The target is the UPF0102 protein JJ950_11425 from Hyphomicrobiales: MADRQKAYRTGLQAEEIAARFLRSLGLEEIDRRARMAGGEIDLVVEDAETLVFVEVKARARLSDGVEAVSARQQSRIRAGLRAWLAAHDEDGARMASQNVRCDVVVVAPGHDPLHIPNAFSAAEDGGF

The starting design is a minibinder of 63 residues: MSTINVSLDAGGSFSLEYSEDDGEEELRESTDSDTPISNDERLRAVKRFVERVEDIEERRRRR

Computed backbone of the complex, before any changes:
């Protein structure tokens, strides 16, 4: 039964756990493991006001998943979200009606997921 | 059952809360936004808070 601990740490299982948790908060999944030119986006979720790009981290402890996102990683995620919007917001309607943000969800055995809203900025200069 | 909430206040500060359903454990921390804080500083505060919660939960498991 050691296989359950190993399976819990796989990205696919963690993403499903995170998606179900975010849905319980009112954030509906609209894309998962979206491959973009700049990288892969783990989850895209939304409510009426907000479009959220989510990084899912699977760790042995919740605190191990709370970490600064490097400038390189932030740049990669921002490139991915721009590519996602170019593919899915052809007339700019989402950008006109929703705020865009980047969240982190940490998944660890024995805990509900930890949701960190606004873990880093979706815009390079803070989006004035 | 326990709950950890991370929220962003209107003033740009954020708050951290932990509570148990039975009311025996509670922990709160908030940051003052008079001085803007970086994402790094915010995440370090969240990490320290979660570490404290983990210590509390470990003590409870040993009971």
């Amino acid at each position: 039964m050691a296989d359950r601990q190993k399976a819990y740490r796989t990205g696919l299982q963690a993403e499903e756990i995170a998606a179900r948790f975010l849905r319980s908060l009112g954030l509906e999944e609209i894309d998962r493991r979206a491959r973009m030119a700049g990288g892969e986006i783990d989850l895209v979720v939304e409510d009426a006001e907000t479009l959220v790009f989510v990084e899912v981290k699977a760790r042995a402890r919740l605190s191990d998943g709370v970490e600064a996102v490097s400038a390189r990683q932030q740049s990669r995620i921002r490139a991915g979200l721009r590519a996602w919007l170019a593919a899915h917001d052809e007339d700019g309607a989402r950008m006109a009606s929703q705020n865009v943000r980047c969240d982190v969800v940490v998944v660890a055995p024995g805990h509900d997921p930890l949701h960190i809203p606004n873990a880093f900025s979706a815009a390079e200069d803070g989006g004035f | 059952m326990s709950t950890i909430n991370v929220s962003l206040d209107a003033g740009g500060s954020f708050s951290l809360e932990y509570s148990e359903d039975d009311g025996e454990e509670e922990l709160r921390e908030s940051t003052d936004s008079d001085t803007p804080i970086s994402n790094d500083e915010r995440l370090r505060a969240v990490k320290r808070f979660v570490e404290r919660v983990e210590d509390i939960e470990e003590r409870r498991r040993r009971r």

The site includes a stretch of the target from Arg61 to Ala68, where Leu62 and Ser63 are helical, and another from Gly110 to Ser121, where a strand (Leu114 to Ile116) runs between loops. The binder's helix lays Leu43, Val46, Lys47, Val50 and Glu54 along the first stretch, while its Glu57 and the Ile4 of its first strand reach the second. All structures here, and every gain, loss or tie, are computational estimates rather than measurements.

Round 1 changes methionine 1 to lysine, leucine 8 to tyrosine and leucine 43 to valine. Met1 has no stable contact, Leu8 grazes the target's Asn118, and Leu43 rests against its Val66, Glu67, Ala68 and Ile116. The variant ranks about level with the start, which is retained. Lys1 forms a salt bridge with the target's Asp112, Tyr8 stays peripheral, and the shorter Val43 no longer reaches Ile116. Gains and losses may cancel.

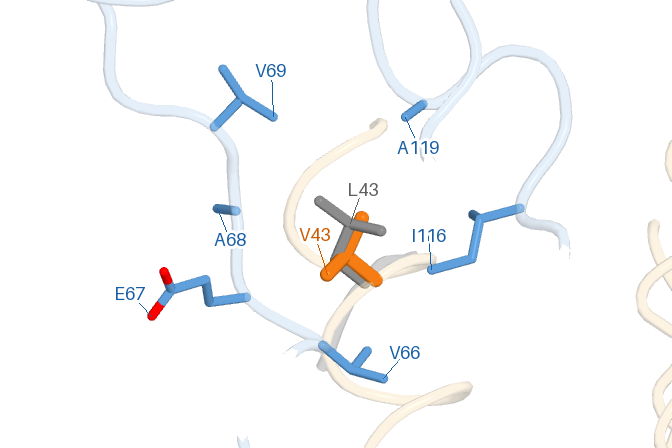
Leucine 43 to valine near the target's Val66, Ala68 and Ile116, with the old side chain gray, the new one orange and target residues blue. Dashes in these pictures mark polar contacts in a single prediction; the description keeps to bonds found in a majority of the models.

Round 2 tries methionine 1 to phenylalanine, arginine 42 to methionine, valine 46 to glutamate and glutamate 57 to valine. On the target, Arg42 brushes Asn118, Val46 meets Val66 and Glu57 hydrogen-bonds to His111; Met1 is free. The design ranks far lower and cannot be placed reliably. A charge beside nonpolar Val66 and the removal of His111's partner are both plausible causes.

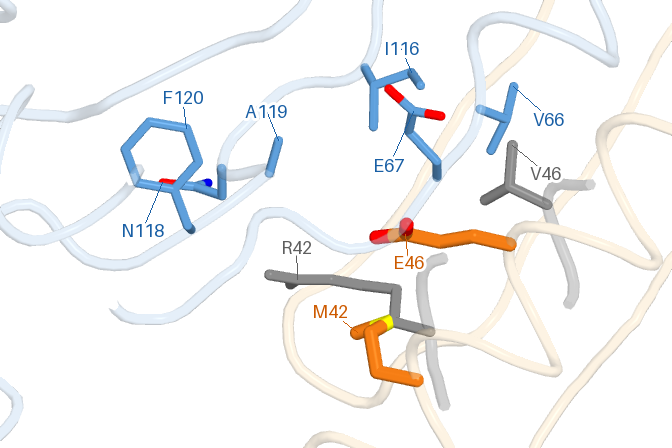
Valine 46 to glutamate and arginine 42 to methionine, overlaid on the earlier pose near the target's Val66 and Asn118.

Round 3 combines valine 6 to histidine, asparagine 39 to phenylalanine, aspartate 40 to leucine and glutamate 51 to valine. The old residues only skim the target: Val6 around Leu114 to Pro117, Asn39 along Asn118 to Ser121, Asp40 at Ala68 and Glu51 at Ser63. The modelled interface deteriorates sharply, leaving no dependable pose. Such light contacts do not explain the result.

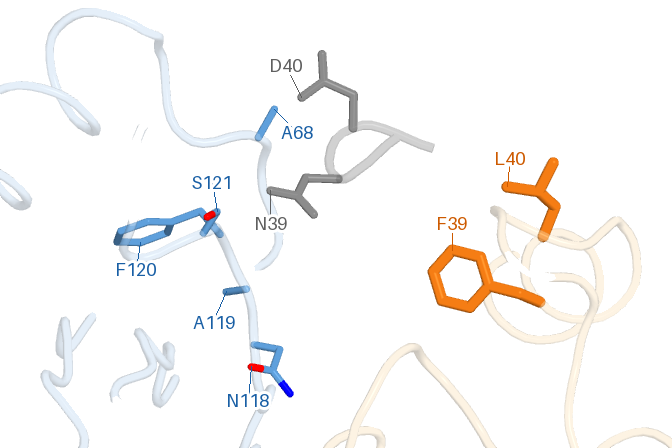
Asparagine 39 to phenylalanine and aspartate 40 to leucine, overlaid on the earlier pose near the target's Ala68 and Asn118 to Ser121.

In round 4 the substitutions are isoleucine 4 to valine, leucine 8 to lysine, leucine 43 to alanine and glutamate 54 to glycine. Ile4 touches the target's Leu114, Leu8 is marginal, and Leu43 covers the patch around Ile116. Glu54 pairs with the target's Arg61 and hydrogen-bonds to the backbone of Leu62 and Ser63 and to the Ser63 side chain. This variant falls far below the start, with no trustworthy placement. Smaller side chains probably sacrifice both packing and hydrogen bonds, and glycine may loosen the helix.

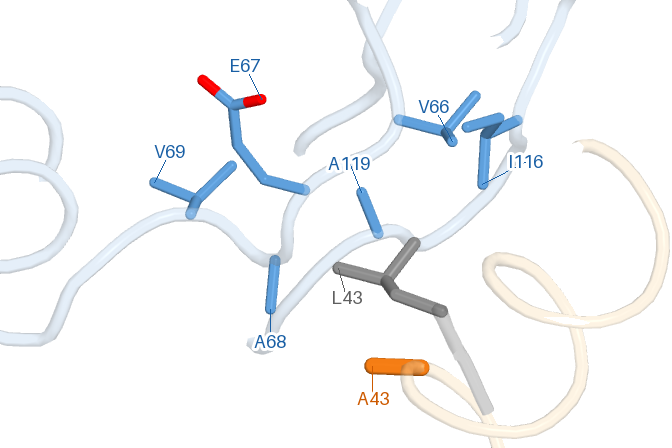
Leucine 43 to alanine beside the target's Val66, Ala68 and Ile116.

Round 5 takes leucine 8 to glycine, lysine 47 to arginine, glutamate 51 to isoleucine and glutamate 54 to aspartate. Lys47 bonds to the target's Ser63 backbone and leans on Val66, Glu54 holds Arg61 to Ser63, and the other two make glancing contacts. The result ranks lower. Arg47 bonds to the Val66 backbone instead, while Asp54 keeps only the bond to the Ser63 side chain. Aspartate, one carbon shorter, seems unable to reproduce glutamate's network.

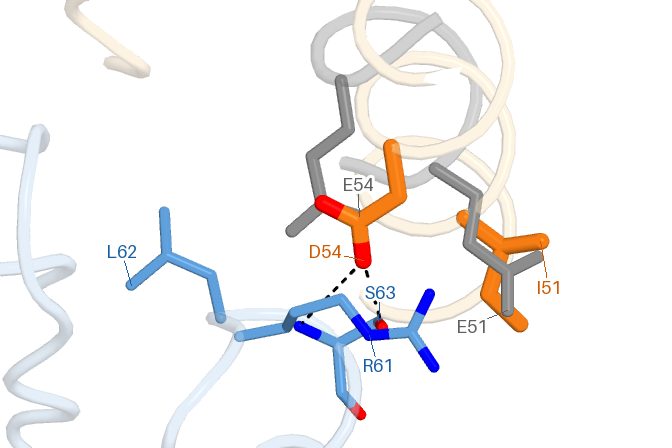
Glutamate 54 to aspartate and glutamate 51 to isoleucine beside the target's Arg61, Leu62 and Ser63.

Round 6 brings leucine 8 to threonine, arginine 42 to tyrosine, lysine 47 to arginine and glutamate 57 to lysine. Leu8 and Arg42 graze the target's Asn118, Lys47 meets Ser63 and Val66, and Glu57 bonds to His111. The ranking drops steeply, and the pose is uncertain. Reversing the charge beside His111 may contribute, though no substitution is isolated.

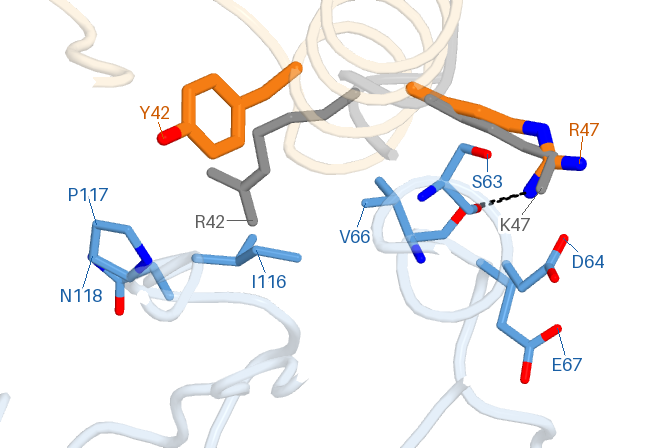
Lysine 47 to arginine and arginine 42 to tyrosine near the target's Ser63, Val66 and Asn118.

Round 7 changes serine 2 to proline, serine 30 to isoleucine, valine 46 to isoleucine and glutamate 51 to leucine. Ser2 brushes the target's Asp112, Ser30 has no contact, Val46 touches Val66 and Glu51 skims Ser63. The modelled interface improves, and this becomes the best design so far. Pro2 lies against His111 and makes a backbone-to-backbone hydrogen bond with Asp112, and the binder's Met1 settles alongside. Ile46 keeps Val66 and Leu51 presses on Ser63, although the binder's Lys47 loses its bond there. A stiffer N-terminus and added nonpolar contact may share the credit.

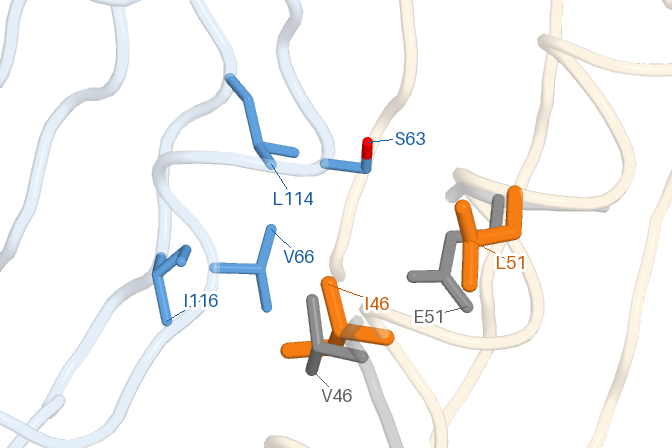
Valine 46 to isoleucine and glutamate 51 to leucine near the target's Val66 and Ser63.

Round 8 tries valine 6 to leucine, arginine 42 to lysine, glutamate 54 to aspartate and glutamate 57 to arginine. In the best design so far, Val6 sits against the target's Pro117, Arg42 bonds to the backbone of Pro117 and Asn118, Glu54 to Leu62 and Ser63, and Glu57 to His111. The variant ranks lower. Lys42 preserves its bonds, but Leu6 loosens from Pro117, Asp54 misses the Leu62 backbone, and Arg57 trades the His111 bond for one to the Gly110 backbone. The losses apparently outweigh the new contacts.

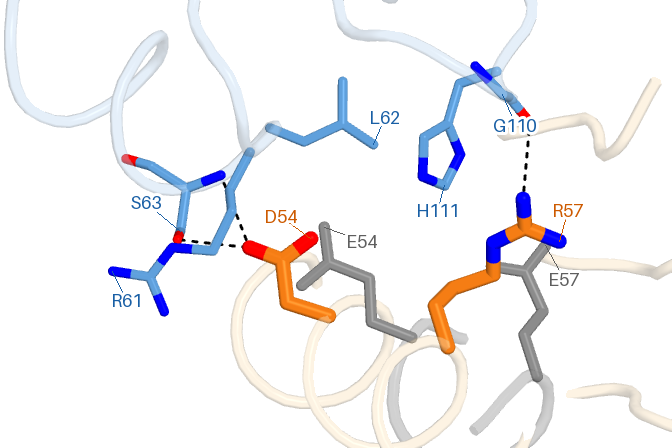
Glutamate 54 to aspartate and glutamate 57 to arginine near the target's Leu62, Ser63, Gly110 and His111.

Round 9 makes one substitution, serine 7 to glutamate, at a strand position with no lasting target contact. The ranking is essentially unchanged, and Ser7 stays. Glu7 also misses the target, which fits the neutral result.

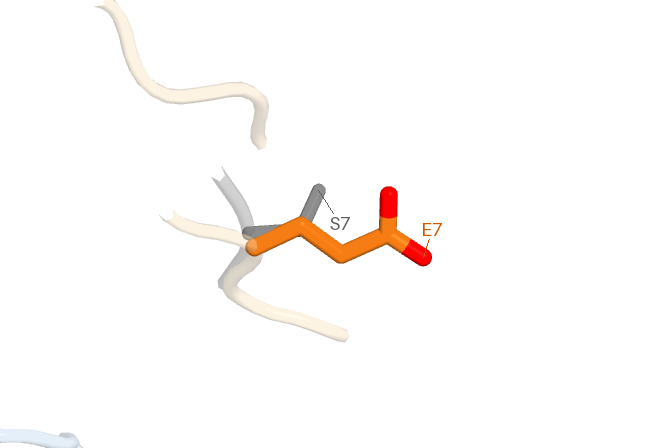
Serine 7 to glutamate, with no target residue near enough to draw.

Round 10 joins threonine 3 to asparagine, arginine 42 to glutamate and glutamate 54 to serine. All three old residues hydrogen-bond to the target: Thr3 to Asp112, Arg42 to Pro117 and Asn118, and Glu54 to Leu62 and Ser63. The modelled interface deteriorates severely, and no convincing pose emerges. Glutamate cannot donate hydrogen bonds to backbone carbonyls as arginine does, and serine is probably too short to replace Glu54.

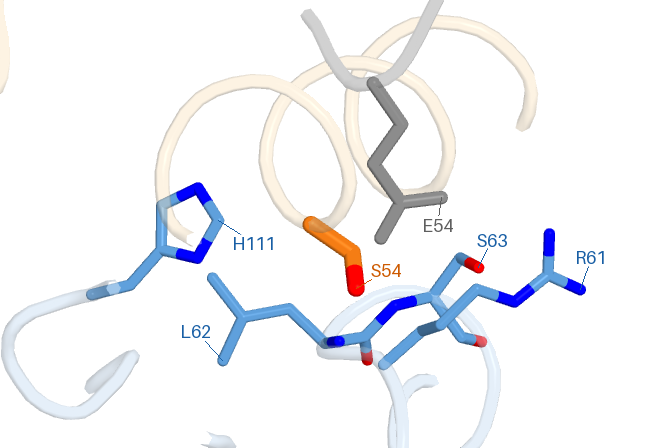
Glutamate 54 to serine, overlaid on the earlier pose beside the target's Arg61, Leu62 and Ser63.

Round 11 changes only asparagine 39 to histidine, where the binder's helix grazes the target loop from Asn118 to Ser121. The design ranks higher and is carried forward. His39 bonds to the Asn118 backbone and lies against Asn118, Ala119 and Phe120. Here the gain belongs to one substitution, probably because the ring offers both a flat packing surface and a hydrogen-bonding nitrogen.

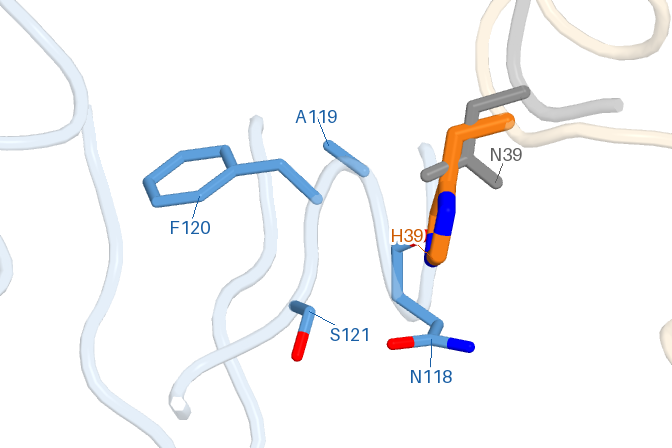
Asparagine 39 to histidine beside the target's Asn118, Ala119, Phe120 and Ser121.

Round 12 tests methionine 1 to serine, threonine 31 to valine and glutamate 57 to aspartate. Met1 touches the target's Gly110 and His111, Thr31 is off the interface, and Glu57 both bonds to and rests against His111. A lower ranking follows. Ser1 bonds to Asp112 and Asp57 still bonds to His111, but binder positions 1, 2 and 57 all stop packing against that histidine, a likely cost.

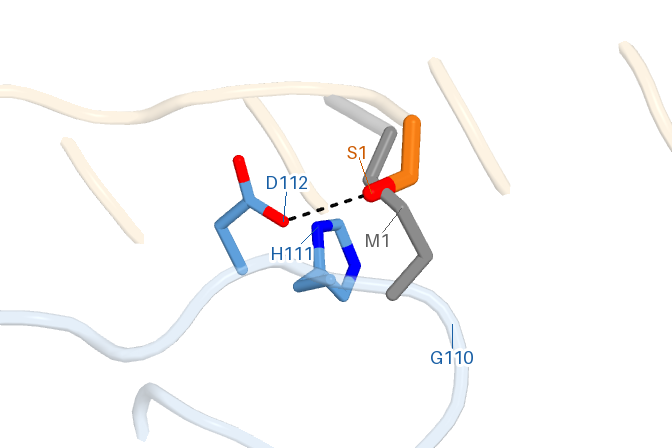
Methionine 1 to serine beside the target's Gly110, His111 and Asp112.

Round 13 introduces valine 6 to phenylalanine, lysine 47 to aspartate, glutamate 57 to aspartate and glutamate 58 to aspartate. The first three positions contact the target's Pro117, Val66 and His111, respectively, and Glu58 has no partner. The variant ranks much lower, without a reliable pose. Phenylalanine may crowd Pro117, while the aspartates shorten side chains and favor helices poorly.

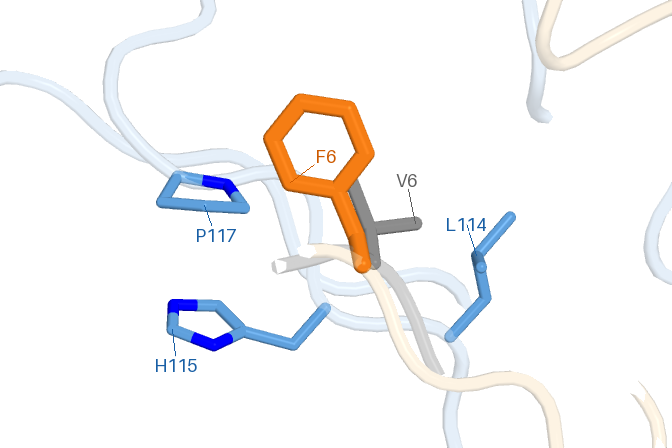
Valine 6 to phenylalanine near the target's Leu114, His115 and Pro117.

Round 14 takes histidine 39 to asparagine, leucine 51 to glutamate and glutamate 57 to aspartate. The old residues engage the target's Asn118 loop, Ser63 and His111, in that order. The modelled interface deteriorates greatly. Asn39 bonds to the Ala119 backbone but lacks the ring's packing, Glu51 and Asp57 only skim the target, and the binder's Pro2 lets go of His111 and Asp112. Several regions seem to loosen together.

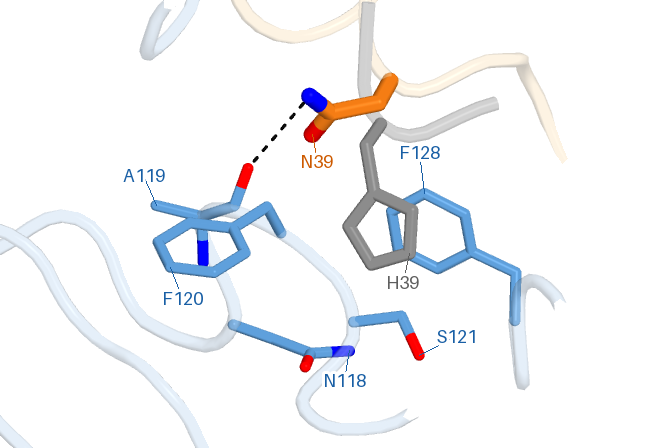
Histidine 39 to asparagine beside the target's Asn118, Ala119 and Phe120.

Round 15 changes methionine 1 to serine, threonine 3 to serine, phenylalanine 14 to leucine and glutamate 26 to alanine. Met1 lies against the target's Gly110 and His111, Thr3 bonds to Asp112, and the others make no stable contact. The design ranks higher and becomes the best design so far. Ser1 touches His111 and Asp112, Ser3 rests on Asp112, and the binder's Pro2 now reaches Gly110. The N-terminus may fit more snugly, though the distant substitutions could also matter. Ser1 appeared in round 12 too, which suggests that the decline there came from its companions.

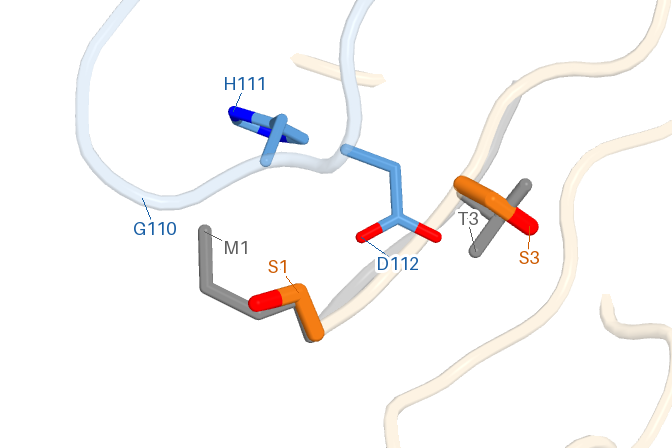
Methionine 1 to serine and threonine 3 to serine beside the target's Gly110, His111 and Asp112.

Round 16 combines leucine 43 to tyrosine, glutamate 54 to alanine and glutamate 57 to aspartate. On the target, Leu43 covers Val66 to Ala68 and Ile116, Glu54 bonds to Leu62 and Ser63, and Glu57 holds His111. The ranking falls a long way. Tyr43 keeps the old contacts and adds a bond to the Ala119 backbone, but Ala54 and Asp57 lose the target, and the binder's Ser1 and Pro2 leave His111. Extra contact at one end of the helix apparently cannot repay losses at the other.

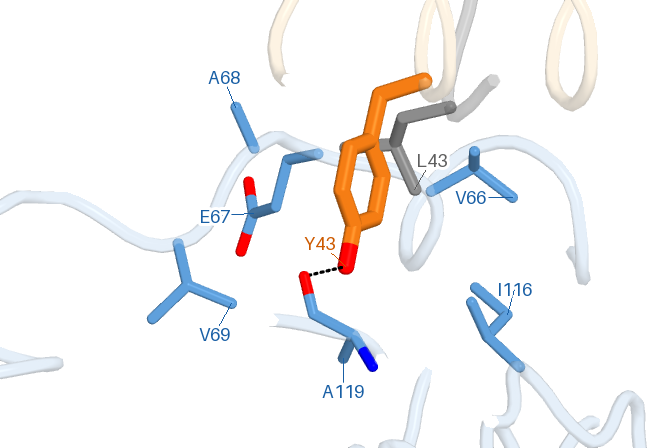
Leucine 43 to tyrosine near the target's Val66, Ala68, Ile116 and Ala119.

Round 17 tries serine 7 to glutamate, serine 19 to valine and alanine 45 to isoleucine, all at positions without stable target contact. The modelled interface improves, and the substitutions are kept. The new residues also miss the target, so contacts offer no explanation. Since Glu7 alone was neutral earlier, Val19 or Ile45 may help, perhaps by steadying the binder's fold.

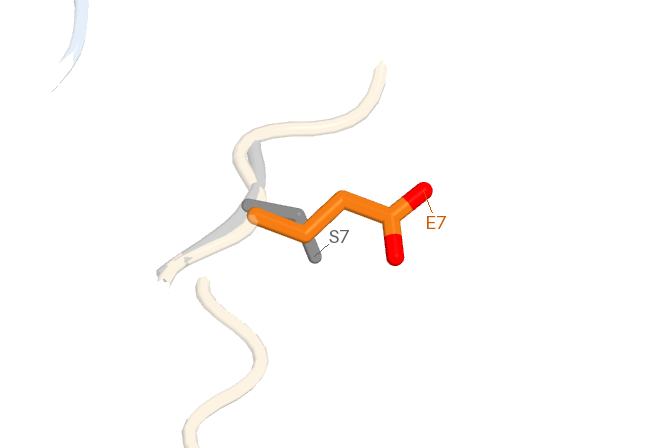
Serine 7 to glutamate, which lies too far from the target for any of its residues to appear.

This last design is the best overall. It carries the substitutions of rounds 7, 11, 15 and 17, ranks far above the start and has a confidently predicted interface: SPSINVELDAGGSLSLEYVEDDGEEALREITDSDTPISHDERLRIIKRFVLRVEDIEERRRRR

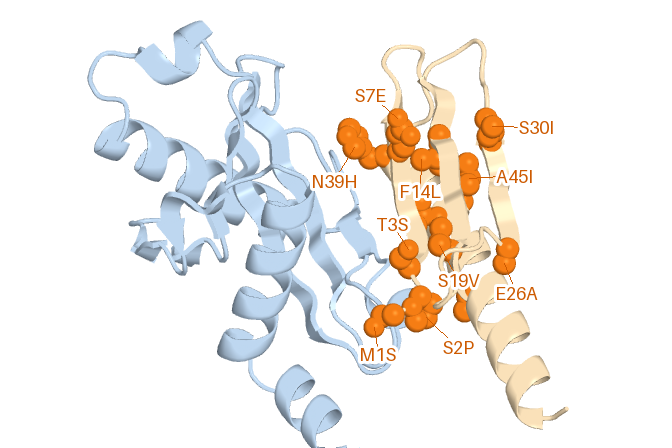
The final complex, with the target pale blue, the binder pale orange and side chains that differ from the start as orange spheres.

For this target, the predictions favor a helix with a largely nonpolar face: Leu43 against the target's Ala68 and Ile116, Ile46 and Lys47 against Val66, and Val50 and Leu51 around Leu62 and Ser63. Hydrogen bonds flank that face. At one end, His39 and Arg42 engage the target's Asn118 backbone, with the histidine ring covering the loop. At the other, long acidic side chains, Glu54 and Glu57, reach the target's Leu62, Ser63 and His111. The binder's Pro2, between small serines, fits against the target's His111 and Asp112, while nonpolar Ile4, Val6 and Leu8 cover its Leu114 and Pro117.

The predictions disfavor shortening or replacing Glu54 and Glu57, enlarging Val6, and placing acidic residues at binder positions 42, 46 or 47. Every variant with such a change ranks lower, but each carries other substitutions too, so these warnings are less firmly established than the predicted benefit of histidine at position 39.